The target is a reverse transcriptase RNase H-like domain-containing protein.

Target sequence: MARPQTKKDVRTFLGITGYYRRFVQDYASIAEPLTELTRKKLPERVIWSEKAELAFQKLKTALTTAPLMKNPNFNQTFILQTDASGVGVGAILSQGEENLDEGPVAYFSKKLLPREQAYSTVEKECLAIILAIKHFSAYLIGRSFIIQTDHRALQWLHKFKEKNARLTRWSLILQPYNFTIQHRKGVANANADALSRLERKSTSCQRGREEM

Starting minibinder sequence: MARIIGVVPLRREDADPEAFAERARALYDRTLEEVPGISEEEKAEHREDLDRYLSIVLRDFRRRRIGGVNLIAYIDEDGDPVFHFFAEPPERRR

Folding the sequences together gives this model.
């Protein structure tokens, strides 16, 4: 990873390392000499100090010893695809252009609690969004992203958020995030759908119990 | 501070999906042993989640939708286990 030469380069490096700050003890202190280089009144070509070099090397070392997402593209929009089933929720975090280079960067799957399995279809779709955003919060907070889902779920949540405390809490969880909704096409969300489902093809194995 | 328990990679160069699955199960077990008070039911739910992850991730890997995977496990600041499956872009250079 080459030494930053501009404020933009420094901000990019800080963005990358900041995604992983929960794994770097005293991250803010360590990064401070680099943060100082980006102050508004300083020149765009940074004046690289010994303190900046030590901070840069220390953060590079911390990143190489932590198991991290490989090279997220901070210039490309994240796309969060979600789906829910009767028993679970799933999501795929993707990046890239809509054409050939769009692909998965992370996966999420979670079984629903028995109480959650009793929720309506619309409520489960909302819950899939909530759980996925919480799971990926470190990557999504502070940036625009696209959610691909049944947009009726979020319109429904917004319309009825004051109906009970649960819907209010879900609405508040979404409030800090900056996203747009895109209606998923029927086949486009297959991986998120698969991550939401449990295996249900054991009917032949259960045939003896059902006959009793 | 999050405490990293381990990483299990799946790479195109030395792909062994069955070994990846075995190591992933071991990493899940090690991570869940670090969580005080976790019930056997809760552990079983995480293992079911792992089975769903493995099904989709290995399919995408075989279909070359991804070039590899890193499974990362850690204990977060609240003491909860966290598992991330991070995909790598397909390899373009030969």
């Amino acid at each position: 990873m080459a030494r930053p030469q501009t404020k933009k380069d420094v901000r990019t490096f800080l963005g990358i390392t900041g995604y992983y700050r929960r794994f770097v003890q005293d991250y803010a202190s360590i990064a401070e000499p680099l943060t100082e280089l980006t102050r508004k009144k300083l020149p765009e070509r940074v004046i690289w100090s010994e303190k900046a070099e030590l901070a840069f090397q220390k953060l590079k070392t911390a990143l190489t010893t932590a198991p991290l997402m490989k090279n997220p593209n901070f210039n490309q929009t994240f796309i969060l695809q979600t789906d829910a089933s009767g028993v679970g929720v799933g999501a795929i975090l993707s990046q890239g252009e809509e054409n050939l280079d769009e692909g998965p960067v992370a996966y999420f799957s979670k079984k629903l609690l028995p109480r959650e399995q009793a929720y309506s279809t619309v409520e489960k779709e909302c819950l899939a969004i909530i759980l996925a955003i919480k799971h990926f919060s470190a990557y999504l907070i502070g940036r625009s992203f696209i959610i691909q889902t049944d947009h009726r779920a979020l319109q429904w949540l917004h319309k009825f958020k004051e109906k009970n405390a649960r819907l209010t809490r879900w609405s508040l969880i979404l409030q800090p995030y900056n996203f747009t909704i895109q209606h998923r096409k029927g086949v486009a969300n297959a991986n998120a759908d698969a991550l939401s489902r449990l295996e249900r093809k054991s009917t032949s194995c259960q045939r003896g119990r059902e006959e009793m | 501070m999050a405490r990293i328990i381990g990483v299990v990679p799946l790479r195109r160069e030395d792909a062994d999906p069955e070994a990846f699955a075995e190591r992933a199960r071991a990493l899940y077990d090690r991570t869940l042993e670090e969580v005080p008070g976790i019930s056997e039911e809760e552990k079983a739910e995480h293992r079911e989640d792992l089975d769903r992850y493995l099904s989709i991730v290995l399919r995408d890997f075989r279909r070359r939708r991804i070039g590899g995977v890193n499974l990362i496990a850690y204990i977060d600041e609240d003491g909860d286990p966290v598992f991330h499956f991070f995909a790598e872009p397909p390899e373009r250079r030969r």

All structures and outcomes here are computed, and none has been confirmed by experiment.

## Round 1: Y53F, H84S

What happens when the starting binder takes Y53F in helix 2 and H84S in strand 3?

Prediction: The pair is computed to be strongly unfavorable. Binder Y53 lies against target Y107, F108 and S109 and hydrogen-bonds to the S109 backbone, while binder H84 hydrogen-bonds to target H135. Phenylalanine lacks the hydroxyl and serine has little reach, so either could matter. The variant cannot be placed reliably, and the starting design is kept.

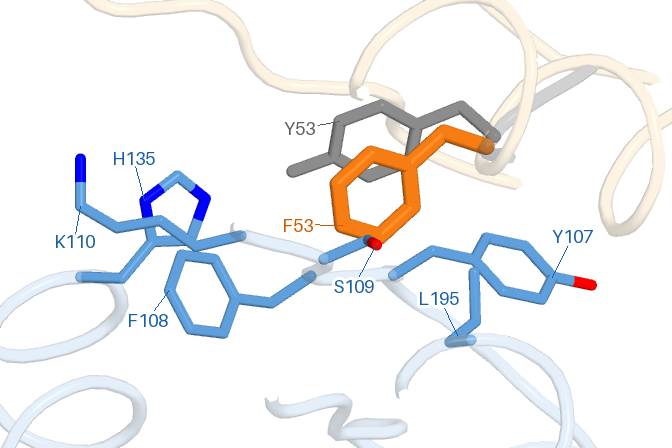
Y53F, overlaid on the earlier pose near target Y107, F108 and S109, with the old side chain gray, the new one orange and target residues blue. These views use one predicted model apiece and draw its polar contacts as dashes; the text follows the consensus of the predictions, so the two can differ.

## Round 2: R52N, D60L, E88L

How does the binder fare with R52N and D60L in helix 2 and E88L in strand 3?

Prediction: It is far less likely to bind, by the model, and is set aside. Binder R52 hydrogen-bonds to target S109 and L195, binder D60 does so to target Y107 and N191, and binder E88 touches target K70. The new contacts are uncertain, but asparagine may be too short for arginine's partners, and leucine's side chain cannot hydrogen-bond.

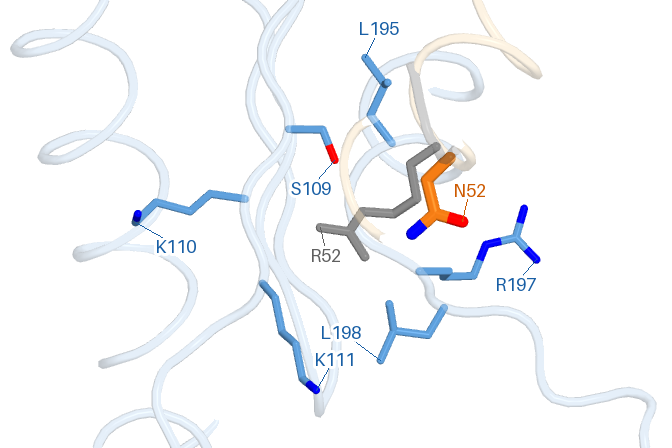
R52N, superimposed on the earlier pose beside target S109, L195 and L198.

## Round 3: E34S, F83A, F86L

What follows from E34S in helix 1 together with F83A and F86L in strand 3?

Prediction: These substitutions are predicted to weaken binding greatly and are dropped. Binder F86 rests against target M69, A106 and Y139, whereas binder F83 only grazes target H135 and binder E34 has no stable target partner. Two aromatic rings and a charge go at once, and without a trustworthy complex the contacts do not identify the cause.

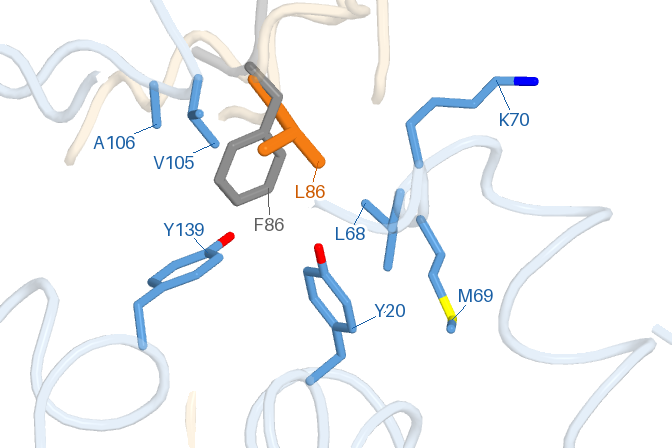
F86L among target M69, A106 and Y139.

## Round 4: A2Q, A87K

What is the effect of A2Q in the N-terminal loop and A87K in strand 3?

Prediction: The effect is computed to be highly unfavorable, so both alanines stay. Binder A2 and A87 form backbone hydrogen bonds with target R22 and V105, respectively. Longer side chains could crowd such close approaches, though the variant yields no dependable structure to check this.

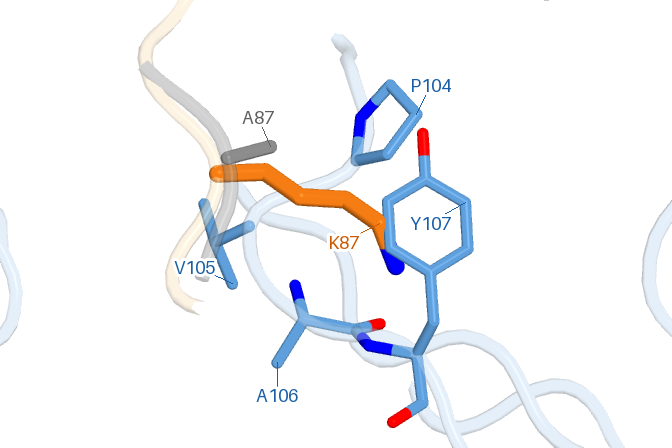
A87K, laid over the earlier pose next to target P104 through Y107.

## Round 5: Y74L, F85V

How do Y74L in strand 2 and F85V in strand 3 affect the design?

Prediction: They are predicted to weaken binding sharply, and neither is retained. Binder Y74 hydrogen-bonds to target R22 and leans on target F23. Binder F85 lies against target Y107 and pairs with its backbone. Smaller aliphatic side chains probably cover these aromatic partners less well, although their placement is unresolved.

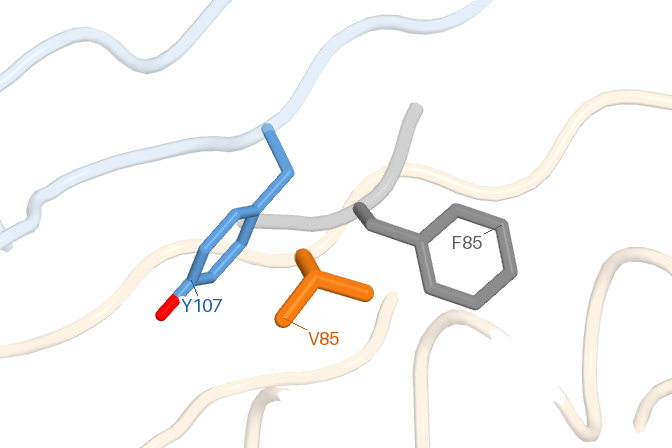
F85V beside target Y107.

## Round 6: Y74F, E77R, F83L

What comes of Y74F in strand 2, E77R in the following loop and F83L in strand 3?

Prediction: By the model, this variant is much less likely to bind, and it is discarded. Binder Y74 loses the hydroxyl that can bond to target R22, and binder E77, which brushes that arginine, becomes positive and may repel it. Binder F83 has little contact to lose. No clear binding mode emerges to separate these effects.

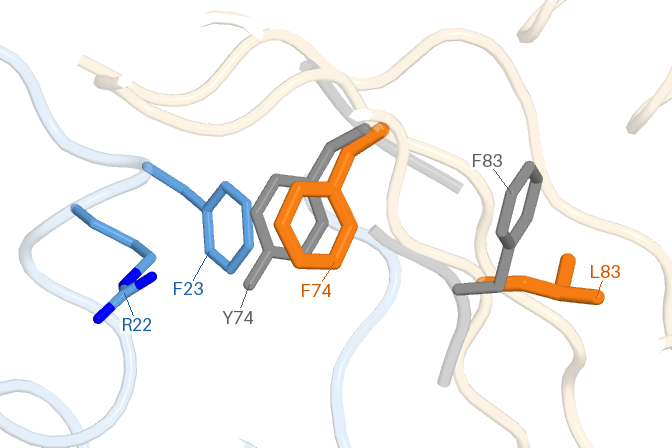
Y74F and F83L, overlaid on the earlier pose with target R22 and F23.

## Round 7: V7A, D60V, F83K

Where do V7A in strand 1, D60V in helix 2 and F83K in strand 3 leave the binder?

Prediction: The combination is computed to be very unfavorable and is not kept. Alanine offers less surface where binder V7 meets target P67, and valine cannot reproduce the hydrogen bonds from binder D60 to target Y107 and N191. Lysine adds a charge near target H135. Any of these might explain the poorly defined complex.

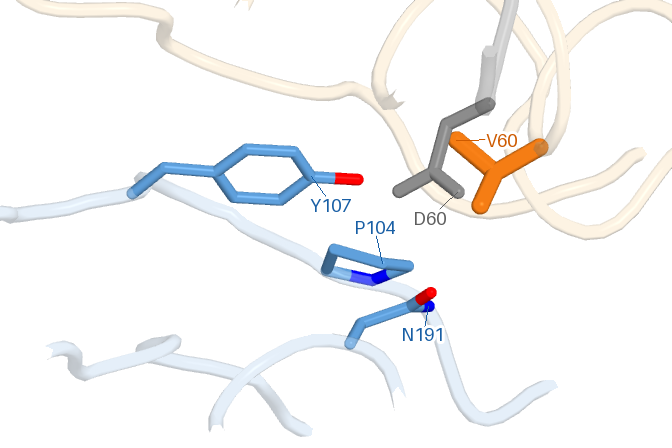
D60V near target P104, Y107 and N191.

## Round 8: R52F, F86I, A87V

What if helix 2 takes R52F while strand 3 takes F86I and A87V?

Prediction: This is predicted to weaken binding severely, leaving the start as the best design so far. Phenylalanine cannot supply the hydrogen bonds from binder R52 to target S109 and L195. The two β-branched side chains may also fit poorly against target V105 and A106, but their modelled positions are unreliable.

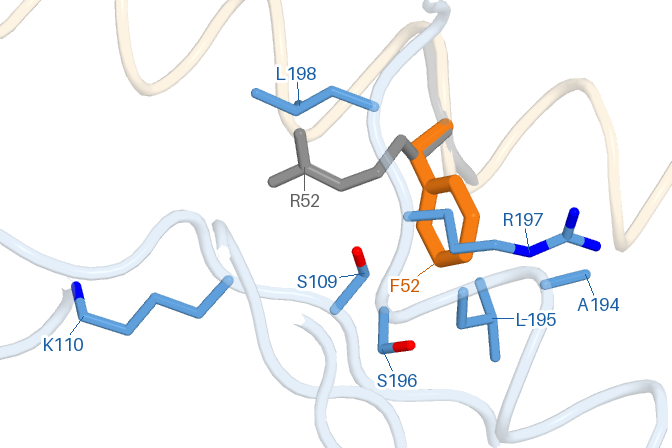
R52F, superimposed on the earlier pose among target S109, L195 and L198.

## Round 9: D49L, F83A, F86L

How does D49L in helix 2 perform alongside F83A and F86L in strand 3?

Prediction: The set is computed to be favorable and gives the best design so far. Binder D49 hydrogen-bonds to the target K111 backbone, whereas its replacement, L49, nestles against target G88, S109 and K110. Binder A83 now pairs with the target S109 backbone, and binder L86 touches target L68, M69 and K70. The binder shifts, with its E45 replacing its E48 in a salt bridge to target K111.

Both strand substitutions also appear in round 3, so their effect seems to depend on context. Nonpolar packing by L49 may make the difference, but E34S is also absent here, so neither is isolated.

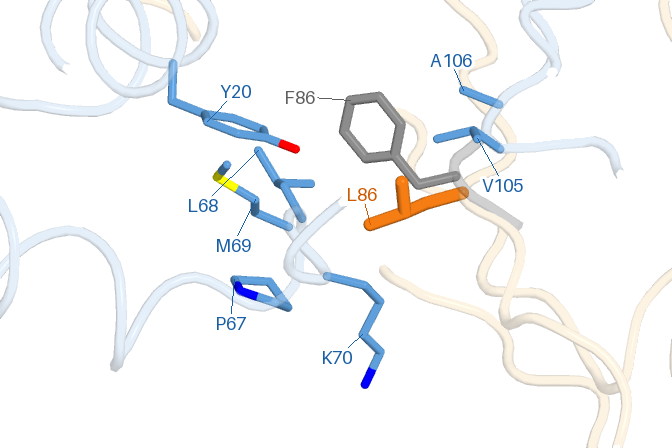
F86L beside target L68, M69 and K70.

## Round 10: Y53K, I66Y, D80P

Building on round 9, what do Y53K in helix 2, I66Y in a loop and D80P in strand 3 do?

Prediction: They make the design far less likely to bind, by the model, and are rejected. Binder Y53 sits against target G90 and S109, binder I66 touches target P104, and binder D80 forms a salt bridge with target K110. No credible arrangement results. The lost ring, the bulkier loop residue or a proline distorting the strand could each contribute.

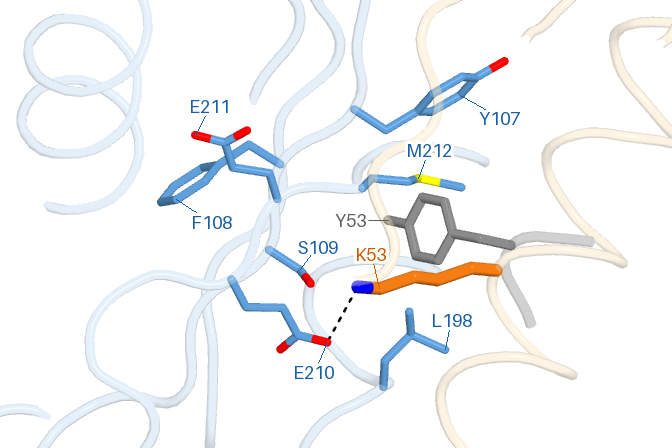
Y53K with target Y107, F108 and S109.

## Round 11: D80T, H84I

How does the round 9 design respond to D80T and H84I, both in strand 3?

Prediction: The pair is predicted to strengthen binding and is carried forward. Binder T80 still touches target K110, without aspartate's salt bridge. Binder I84 meets target F108 in place of histidine's hydrogen bond to target H135. Elsewhere, binder R52 gains a salt bridge to target D83, while binder E77 loses one to target R22. Both new residues are β-branched and may steady the strand, though their separate contributions are unknown.

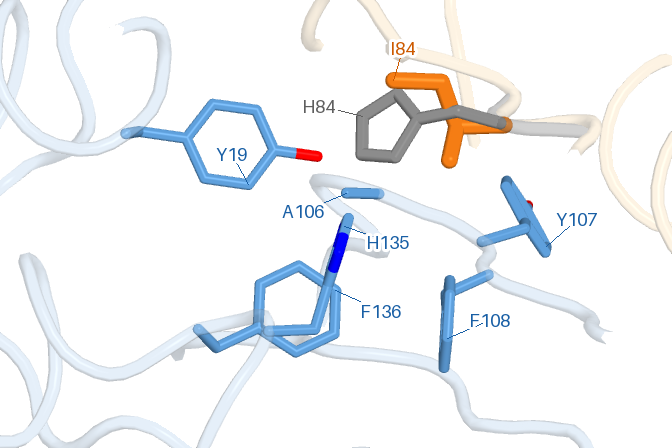
H84I near target F108 and H135.

## Round 12: Y53Q, L86V, A87L

What results from adding Y53Q in helix 2 and L86V and A87L in strand 3 to the round 11 design?

Prediction: The result is computed to be markedly unfavorable and is abandoned. Binder Y53 hydrogen-bonds to target D83 and covers target G90 and S109. Binder L86 reaches target Y19, Y20 and M69, and binder A87 sits against target V105. The new geometry is uncertain, but glutamine and valine may leave gaps while leucine crowds the strand pairing.

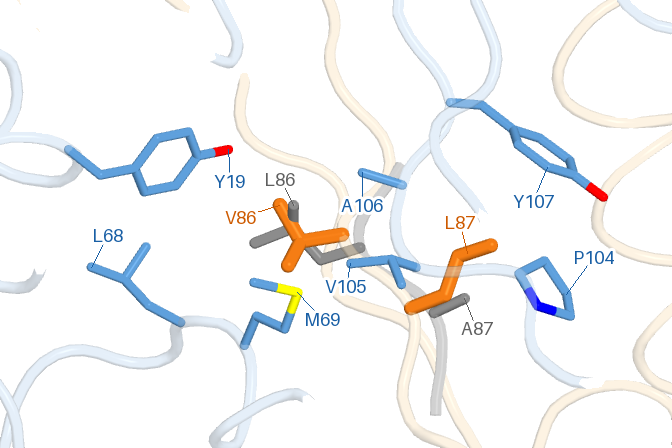
A87L and L86V with target Y19, M69 and V105.

## Round 13: F85R, E88I

What do F85R and E88I in strand 3 do to the best design so far?

Prediction: They are predicted to weaken binding substantially, so the round 11 design stands. A flexible, charged side chain replaces the binder ring lying against target Y107, and isoleucine removes a negative charge beside target K70. Either could spoil the fit, and the model settles on no convincing placement.

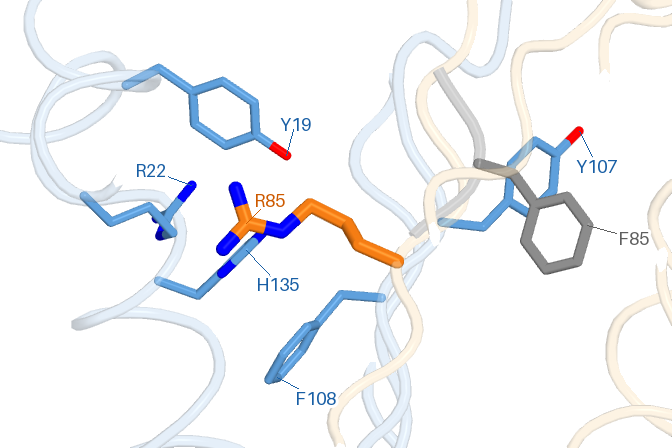
F85R, laid over the earlier pose near target Y107 and F108.

## Round 14: H46V, L50F, N70I

How does that design fare with H46V and L50F in helix 2 and N70I in strand 2?

Prediction: It is more likely to bind, by the model, and becomes the best design so far. Binder V46 keeps histidine's contact with target K111 and adds target V87, a suitable nonpolar partner. Binder position 50 has no lasting target contact before or after, and position 70 merely skims target T65 instead of P67, so contacts say little about those two.

The binder shifts again, bringing its I38 and E42 against target K111, while its M1 and A2 lose contacts around target R22 to Q25. No single substitution can be credited.

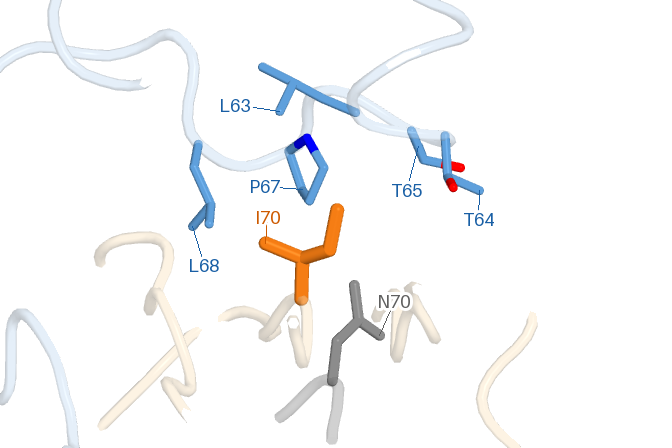
N70I beside target T65 and P67.

## Round 15: Y74V, A87D

What happens when the round 14 design takes Y74V in strand 2 and A87D in strand 3?

Prediction: The pair is computed to be strongly unfavorable and is left out. Valine removes the binder ring touching target F23, and aspartate puts a charge where binder A87 meets nonpolar target V105. Lost packing and a buried charge are both plausible causes, but the complex is too uncertain to tell.

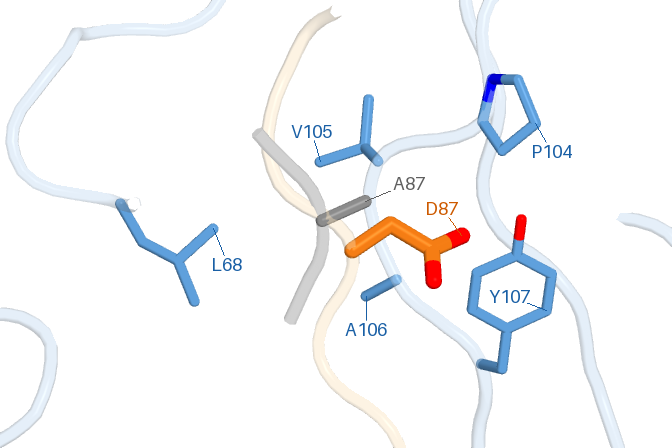
A87D, overlaid on the earlier pose near target P104, V105 and A106.

## What the target wants

The best design overall comes from round 14 and carries H46V, D49L, L50F, N70I, D80T, F83A, H84I and F86L. By the model, it is far more likely to bind than the start, and its interface is predicted with confidence.

Final sequence: MARIIGVVPLRREDADPEAFAERARALYDRTLEEVPGISEEEKAEVRELFDRYLSIVLRDFRRRRIGGVILIAYIDEDGTPVAIFLAEPPERRR

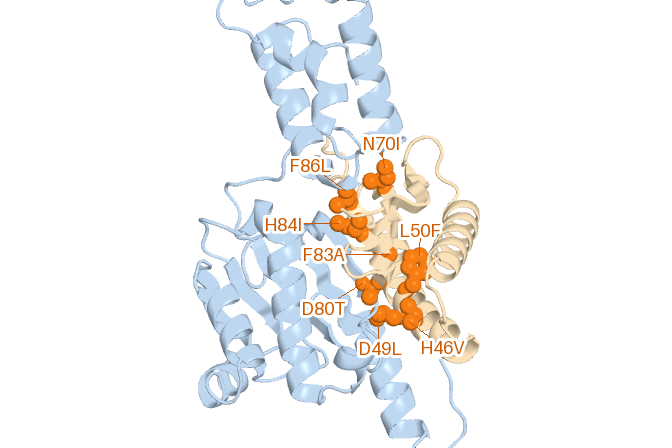
The final complex, with the target pale blue, the binder pale orange and side chains that differ from the start as orange spheres.

The predictions favor a binder whose strand 3 pairs with the target backbone, joining binder P81, A83, F85 and A87 to target K111, S109, Y107 and V105. The preferred strand has alanine at 83 and 87, an aromatic ring at 85, β-branched residues at 80 and 84, and leucine at 86.

In helix 2, they favor nonpolar V46 and L49 against target V87 and G88, tyrosine at 53 over target G90 to I92, and aspartate at 60 bonding to target Y107. Binder Y74 covers target F23. Salt bridges link binder R52 to target D83, binder E42 to target K111, and binder D76 and D78 to target K110.

The predictions disfavor combinations that enlarge binder A87, replace its Y53, Y74 or F85, or remove the charge of its R52 or D60. Every substitution is tested in company, so these preferences for individual positions remain inferences.